Researcher: The target is a DUF4357 domain-containing protein from Eubacteriales, possibly just one domain of it.

Target sequence: MDFYMKSAKNNYLARLTYTEGQFVLKKGSTVSQNVSNHFKSYKTVIKRREEAGIKDDELTLKKDIVFNSSSVAGEFVCGSSCNGPSSWKTESGITLKEWMQSL

Starting antibody Fv, numbered sequentially along each chain: VH: EVQLLESGGGLVQPGGSLRLSCAASGIEYDPFRRQYWVRQAPGKGLEWIGSIIPALGGETYYADSAKGRFTISRDNSKNTLYLQMNSLRAEDTAVYYCARILDDDVLFLELWGQGTLVTVSS VL: DIQMTQSPSSLSASVGDRVTITCQASESISTNRLAWYQQKPGKAPKLLIYRASTLQSGVPSRFSGSGSGTDFTLTISSLQPEDFATYYCQQRTAGVNQKLTFGGGTKVEIK

Co-folded model of the target and the binder:
């Protein structure tokens, strides 16, 4: 099942696939240019972005990244604190939270 | 066979309107795949007009030359891209191409239609 | 907005010649966001090179791209009759609010 986060203001669009209890951030996703230093996972997000080849002004994933949490995937994308279950949405606009409750 | 096919070009007077279509075949709908309109005036270079990402009801982006006059949309059930052109001017005379990214590793215009000619003349 | 200036606007060369086309950006851009296209008369453009130097599948190895910052180069190491075409560089901006700018084109004529 595919989910999306986007921001015209913060200049990103990302696709997250849920499969077998894991969240896969798909290659071709874009992330925000800036990472806030005001949230708990700040250093982890920077390190993971660098390992994924996201540095300087390269903002597009060239490979899939597996996350155990939709909120951590969301923080990776937006560069700030993220409520994954309410932020990730299907193409039709159903939140990840709503979709998971329908299982 | 993967193809894009533009249609709807023709002769129109200044101030007129025209709607171009770009039908895709051999490619399944993917809401994450960005799609583009690019034009080329006779004897001139290429100019990006705008693009759309279909996801979440469609996100559109326009060149300054198109803003306020042109509208990009899709019919996802027909896998068809549209360009609505209003308030046409002589400088809008061009061959109009639709184009797509195919591979997210590439992120450039891999697939192009054949183009459709729009002539704006009084 | 980023402007792309190609040079020369046209050239004539013989089969077997080494041809060099340059593209200059109005400000520094990432090599990841620079591409080259070939367009033959009456046809749509065809992607040749992406990320400044990576050959698109099916493109002959006589084509190569190089450069960084503001200056980028397309090279044809040994010009062939089928290389008669117009060549365009193209940049895209980063992020989802992507804008594209093409160079003015370089017409290559074979003597």
């Amino acid at each position: 099942m595919d989910f999306y986060m986007k921001s015209a203001k913060n200049n990103y669009l990302a696709r997250l696939t849920y499969t077998e209890g894991q969240f896969v951030l798909k290659k071709g996703s874009t992330v925000s240019q800036n990472v806030s230093n005001h949230f708990k996972s700040y250093k982890t997000v920077i390190k993971r972005r660098e390992e994924a080849g996201i540095k300087d002004d390269e903002l597009t994933l060239k490979k899939d990244i597996v996350f155990n949490s939709s909120s951590v995937a969301g923080e990776f994308v937006c560069g700030s604190s993220c409520n994954g279950p309410s932020s990730w949405k299907t193409e039709s606009g159903i939140t990840l939270k709503e979709w998971m409750q329908s299982l | 066979e993967v193809q894009l096919l533009e249609s709807g070009g023709g002769l129109v007077q200044p101030g007129g309107s025209l709607r171009l279509s770009c039908a895709a075949s051999g490619i399944e709908y993917d809401p994450f795949r960005r799609q583009y309109w690019v034009r080329q005036a006779p004897g001139k270079g290429l100019e990006w007009i705008g693009s759309i990402i279909p996801a979440l009801g469609g996100e559109t982006y326009y060149a300054d030359s198109a803003k306020g006059r042109f509208t990009i949309s899709r019919d996802n059930s027909k896998n068809t891209l549209y360009l609505q052109m209003n308030s046409l001017r002589a400088e809008d005379t061009a061959v109009y191409y639709c184009a797509r990214i195919l591979d997210d590793d590439v992120l450039f215009l891999e697939l192009w239609g054949q183009g459709t000619l729009v002539t704006v003349s009084s | 907005d980023i402007q792309m200036t190609q040079s020369p606007s046209s050239l004539s060369a013989s089969v077997g010649d080494r041809v060099t086309i340059t593209c200059q950006a109005s400000e520094s851009i990432s090599t990841n966001r620079l591409a080259w296209y070939q367009q033959k008369p009456g046809k749509a453009p065809k992607l040749l090179i992406y990320r400044a130097s990576t050959l698109q599948s099916g493109v002959p190895s006589r084509f190569s791209g190089s450069g960084s910052g503001t200056d980028f180069t397309l090279t044809i190491s040994s010009l062939q009759p089928e290389d008669f075409a117009t060549y365009y560089c193209q940049q895209r901006t980063a992020g989802v609010n992507q804008k594209l700018t093409f160079g003015g084109g370089t017409k290559v004529e074979i003597k």

All structures and binding effects here come from calculation, not experiment.

What does light-chain p.Lys99Arg, in CDR-L3, do?

Modeller: It is predicted to be neutral, so the starting design remains the incumbent. Neither side chain makes steady contact with the target. Elsewhere, heavy-chain Arg33 no longer sits near the like charge of target Arg15, with no evident gain.

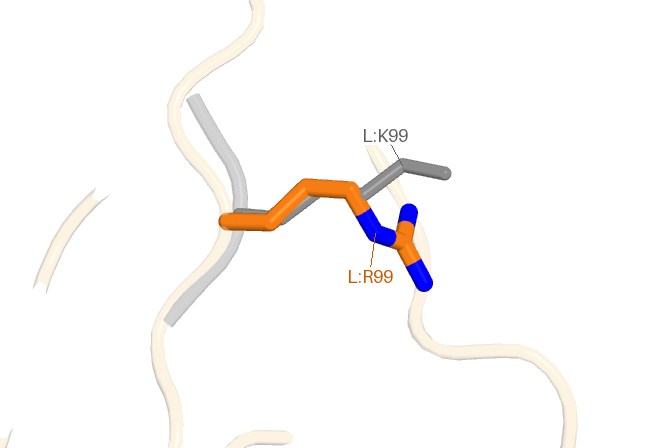
Light-chain p.Lys99Arg, with the old side chain gray and the new one orange; target residues, blue in these close-ups, are too distant to appear. Dashes in these pictures mark polar contacts in a single prediction; only those that persist from model to model count as bonds in the text.

Researcher: And heavy-chain p.Phe32Tyr, in CDR-H1?

Modeller: That design ranks far lower and is dropped. Phe32 nestles among target Tyr4, Leu13, Ala14, Arg15, Gly28 and Ser29. With tyrosine, the complex cannot be modelled reliably. The site may lack room or a hydrogen-bond partner for the added hydroxyl.

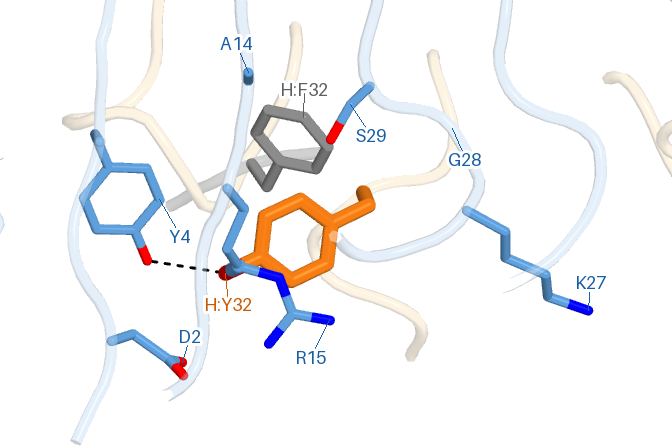
Heavy-chain p.Phe32Tyr with target residues including Tyr4, Ala14, Arg15, Gly28 and Ser29.

Researcher: What about heavy-chain p.Glu59Met, in CDR-H2?

Modeller: The modelled interaction is about as strong as before, and the incumbent stays. Glu59 lies against target Lys6 and forms a salt bridge with it. Methionine keeps the touch without the charge. The salt bridge between heavy-chain Asp103 and target Lys27 also disappears, while light-chain Ala94 gains contact with target Leu59. Neither bridge appears essential here.

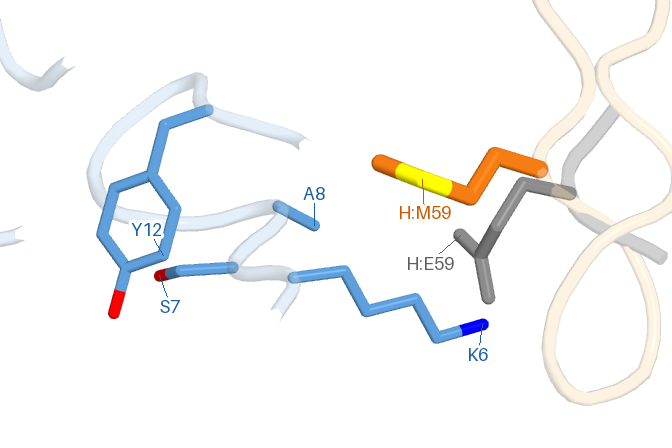
Heavy-chain p.Glu59Met beside target Lys6, Ser7, Ala8 and Tyr12.

Researcher: How does heavy-chain p.Tyr29Lys fare in CDR-H1?

Modeller: It is expected to be a much weaker binder and is discarded. Tyr29 rests against target Glu91 and hydrogen-bonds to it. Lysine could in principle pair with that glutamate, but no dependable binding geometry emerges. The ring may provide surface or loop support that a flexible chain cannot.

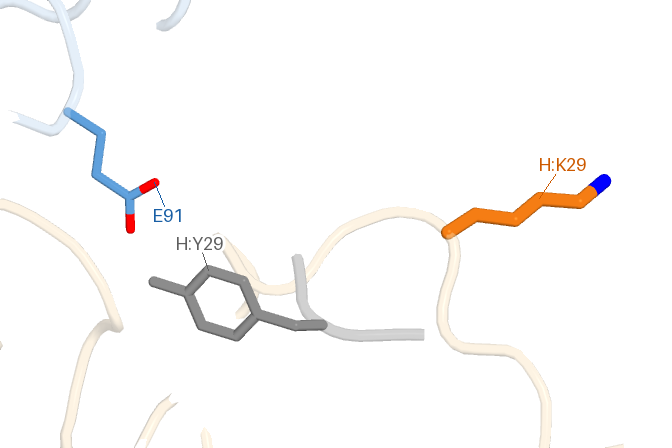
Heavy-chain p.Tyr29Lys near target Glu91, with the variant overlaid on the earlier design's pose.

Researcher: What happens with heavy-chain p.Leu56Gln, in CDR-H2?

Modeller: The predicted effect is strongly negative, so leucine stays. Leu56 fits against target Tyr4, Lys6 and Glu91, and its backbone hydrogen-bonds to Lys6. Glutamine leaves the antibody's placement uncertain. An aromatic ring and the hydrocarbon stems of charged residues probably suit leucine better than a polar amide.

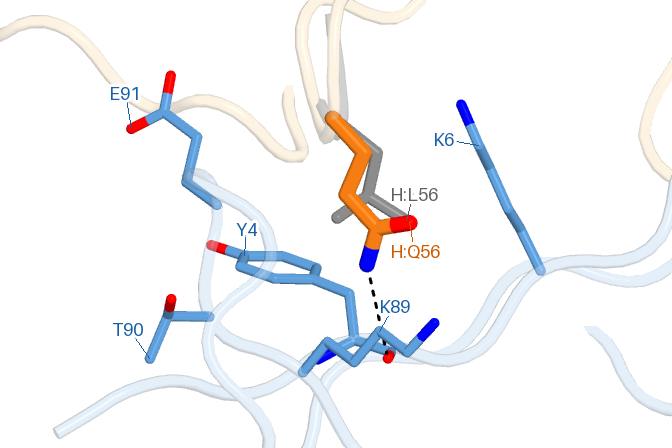
Heavy-chain p.Leu56Gln with target Tyr4, Lys6, Lys89, Thr90 and Glu91.

Researcher: And heavy-chain p.Pro31Tyr, back in CDR-H1?

Modeller: It is predicted to be highly deleterious and is set aside. Pro31 contacts target Glu91, whereas the tyrosine design yields no trustworthy complex. Proline restricts the backbone and may help position neighbouring heavy-chain Phe32. Tyrosine removes that restraint and adds bulk, and either could be responsible.

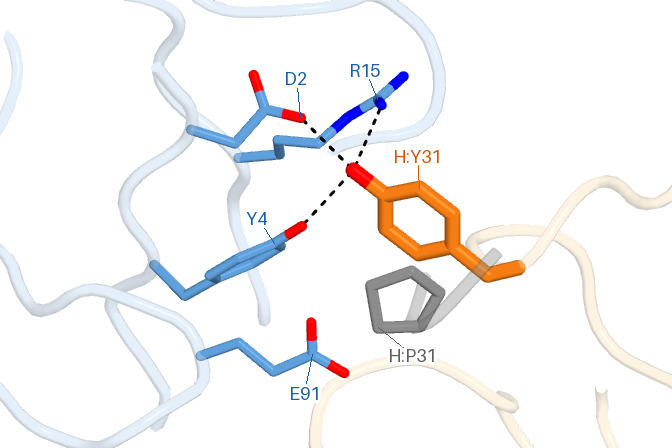
Heavy-chain p.Pro31Tyr among target Asp2, Tyr4, Arg15 and Glu91.

Researcher: What does light-chain p.Arg51Asp do in CDR-L2?

Modeller: This design is expected to be a stronger binder and becomes the incumbent. Arg51 holds a positive charge close to target Lys62, and aspartate turns that likely repulsion into a salt bridge, which plausibly explains the gain. Light-chain Val96 also picks up contact with target Thr30, although light-chain Arg92 now brings its own positive charge near Lys62.

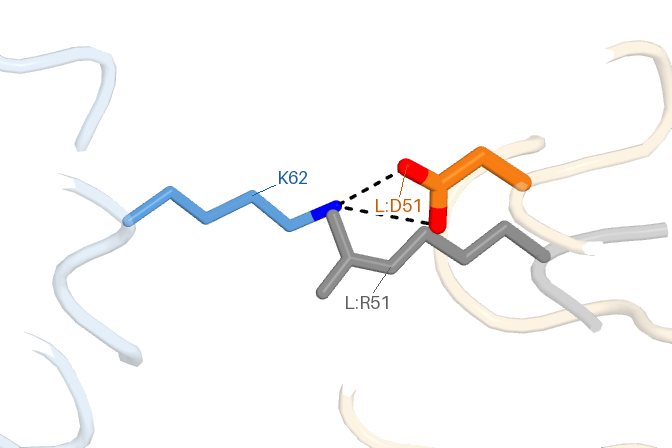
Light-chain p.Arg51Asp facing target Lys62.

Researcher: With Asp51 in place, what about light-chain p.Val96Pro in CDR-L3?

Modeller: The modelled interaction gets much weaker, so valine is retained. Val96 hydrogen-bonds through its backbone to target Asn11 and also touches Tyr12, Leu13 and Thr30. Proline touches only Asn11 and Tyr12, and the backbone bonds to Asn11 vanish, including the one from light-chain Asn97. Proline has no amide hydrogen to donate and constrains the loop, which probably spoils this pairing.

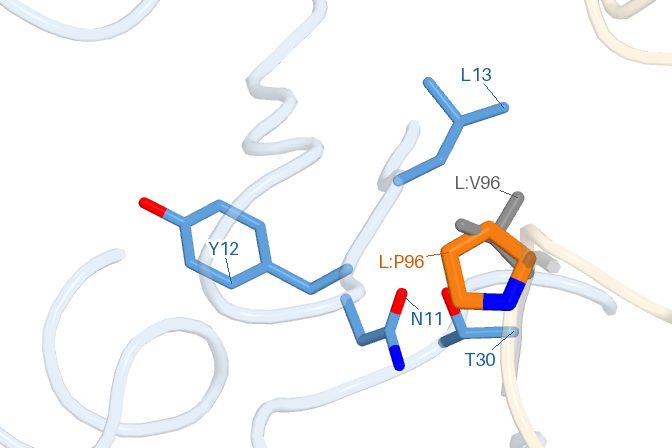
Light-chain p.Val96Pro with target Asn11, Tyr12, Leu13 and Thr30.

Researcher: How does heavy-chain p.Phe32Ile compare in CDR-H1?

Modeller: It ranks lower than the incumbent and is not kept. Isoleucine still reaches target Tyr4, Leu13 and Arg15, but loses the phenyl ring's contacts with Ala14, Gly28 and Ser29. Taken with the tyrosine result, this suggests a site that favors a broad, flat, wholly nonpolar side chain.

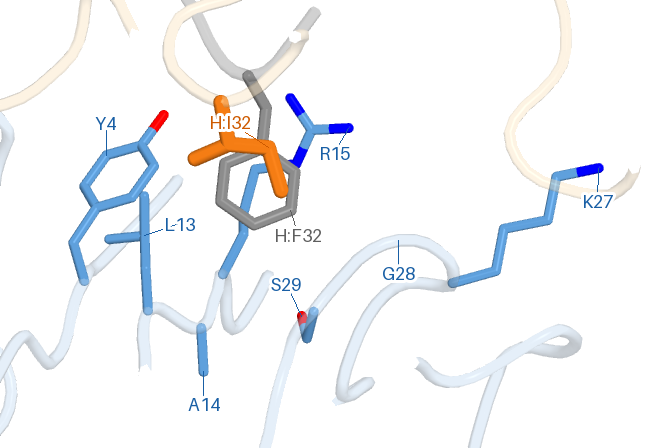
Heavy-chain p.Phe32Ile with target residues including Tyr4, Leu13, Ala14, Arg15, Gly28 and Ser29.

Researcher: And heavy-chain p.Ile53Val, in CDR-H2?

Modeller: A large negative effect is predicted, and isoleucine stays. Both residues touch target Leu13. Elsewhere, light-chain Val96 loses target Thr30 and light-chain Asn97 gains a hydrogen bond to target Asn11. The shorter valine might fit less snugly, but the contacts do not explain so large a drop.

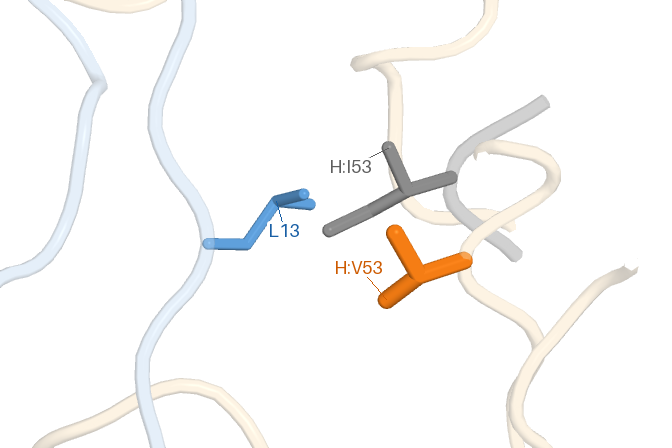
Heavy-chain p.Ile53Val next to target Leu13.

Researcher: What does light-chain p.Lys99Arg do now that light-chain Asp51 is present?

Modeller: Here it is predicted to be beneficial, and this design becomes the incumbent. Position 99 still has no steady target contact, so any effect is presumably indirect. Light-chain Arg92 is no longer close to target Lys62, which could ease repulsion, but that also happens in designs that rank lower, so the cause is unclear. An edit that is neutral in one background can matter in another.

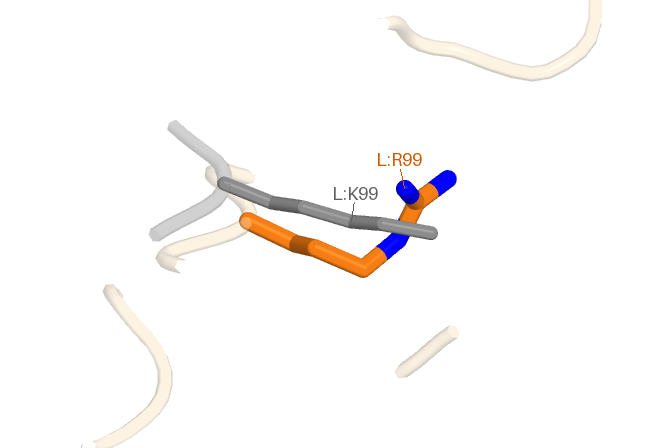
Light-chain p.Lys99Arg, with no target residue near enough to be drawn.

Researcher: Carrying both edits forward, what about light-chain p.Arg33Ser in CDR-L1?

Modeller: The design ranks much lower and is dropped. In the incumbent, Arg33 lies along target Asp57 and forms a salt bridge with it. Serine only grazes Asp57, probably because it is too short to engage it. Some heavy-chain contacts rearrange too, with Tyr29 and Pro31 engaging target Glu91, but they evidently do not compensate.

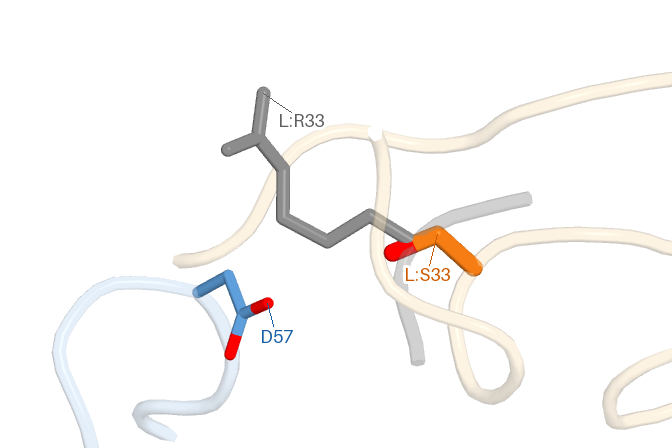
Light-chain p.Arg33Ser opposite target Asp57.

Researcher: And light-chain p.Arg33His at the same position?

Modeller: The predicted effect is about neutral, leaving the incumbent unchanged. Histidine replaces the salt bridge with a hydrogen bond to the backbone of target Asp57, while light-chain Ala94 loses contact with that aspartate. Comparing arginine, serine and histidine suggests that reaching Asp57 with a polar interaction matters more than carrying a full positive charge.

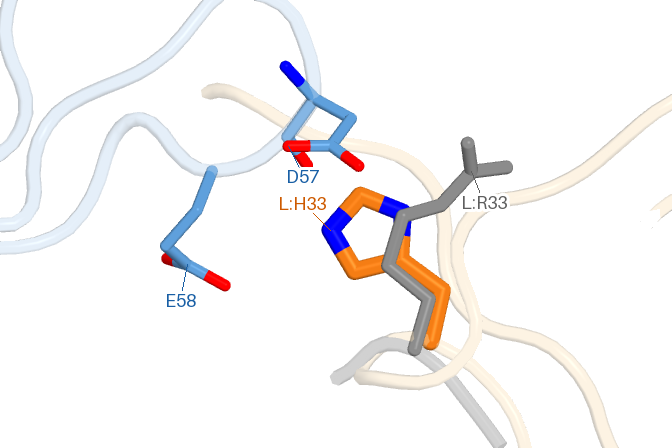
Light-chain p.Arg33His with target Asp57 and Glu58.

Researcher: What happens with heavy-chain p.Asp104Val, in CDR-H3?

Modeller: The modelled interaction gets stronger, making this the new incumbent. Asp104 sits against target Lys27 and Gly28 without forming a salt bridge, and valine covers the same residues. Shielding an unpaired carboxylate from water is costly, so a nonpolar group may suit this spot better. Meanwhile heavy-chain Pro31 gains contact with target Arg15, and heavy-chain Phe32 loses target Tyr4.

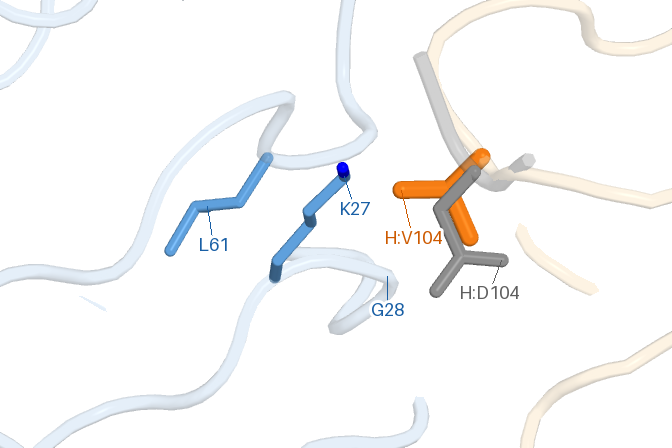
Heavy-chain p.Asp104Val with target Lys27, Gly28 and Leu61.

Researcher: With Val104 included, how does light-chain p.Gly95Ser fare in CDR-L3?

Modeller: It is expected to be a far weaker binder, so glycine stays. Gly95 just brushes target Asn11, Thr30 and Leu59, and serine makes no lasting contact. The backbone hydrogen bonds from heavy-chain Leu56 and Gly57 to target Glu91 are lost as well. The loop may need glycine's small size or backbone freedom, though the contacts alone do not establish that.

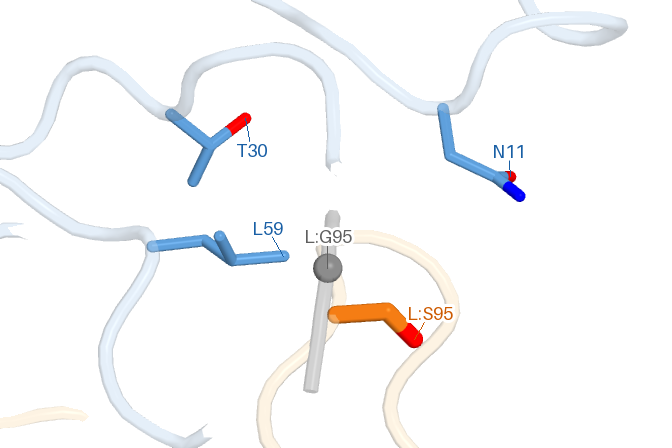
Light-chain p.Gly95Ser near target Asn11, Thr30 and Leu59.

Researcher: Which design is best overall?

Modeller: The one combining light-chain p.Arg51Asp + p.Lys99Arg with heavy-chain p.Asp104Val. It ranks far higher than the starting design, and its interface is predicted with confidence.

Its sequence is: VH: EVQLLESGGGLVQPGGSLRLSCAASGIEYDPFRRQYWVRQAPGKGLEWIGSIIPALGGETYYADSAKGRFTISRDNSKNTLYLQMNSLRAEDTAVYYCARILDVDVLFLELWGQGTLVTVSS VL: DIQMTQSPSSLSASVGDRVTITCQASESISTNRLAWYQQKPGKAPKLLIYDASTLQSGVPSRFSGSGSGTDFTLTISSLQPEDFATYYCQQRTAGVNQRLTFGGGTKVEIK

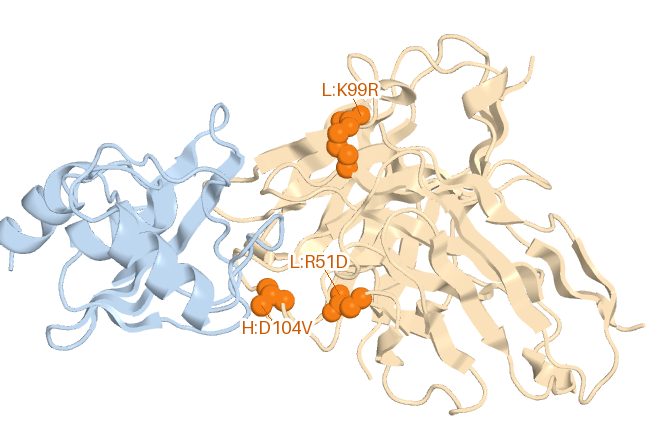
The whole final complex, with the target pale blue, the binder pale orange and side chains that differ from the start as orange spheres.

Researcher: What does this target want from a binder?

Modeller: The predictions favor closely fitted nonpolar side chains on its strands: heavy-chain Phe32 across target Leu13, Ala14 and Arg15, heavy-chain Ile53 against target Leu13, and heavy-chain Leu56 against target Tyr4 and Lys6. Light-chain Val96 adds nonpolar contact and backbone hydrogen bonds to target Asn11.

On the target's loops, they favor an acid at light-chain 51 opposite Lys62, arginine or histidine at light-chain 33 to reach Asp57, and valine over aspartate at heavy-chain 104 against Lys27 and Gly28. Light-chain Arg99 helps in the Asp51 background, apparently indirectly, while the charge at heavy-chain 59 looks dispensable.

They argue against a positive charge at light-chain 51, added polarity at heavy-chain 32 or 56, and smaller side chains at heavy-chain 32 or 53 or serine at light-chain 33. They also favor keeping heavy-chain Tyr29 and Pro31 and light-chain Gly95, which may shape the loops, and avoiding proline at light-chain 96, where the backbone itself engages the target.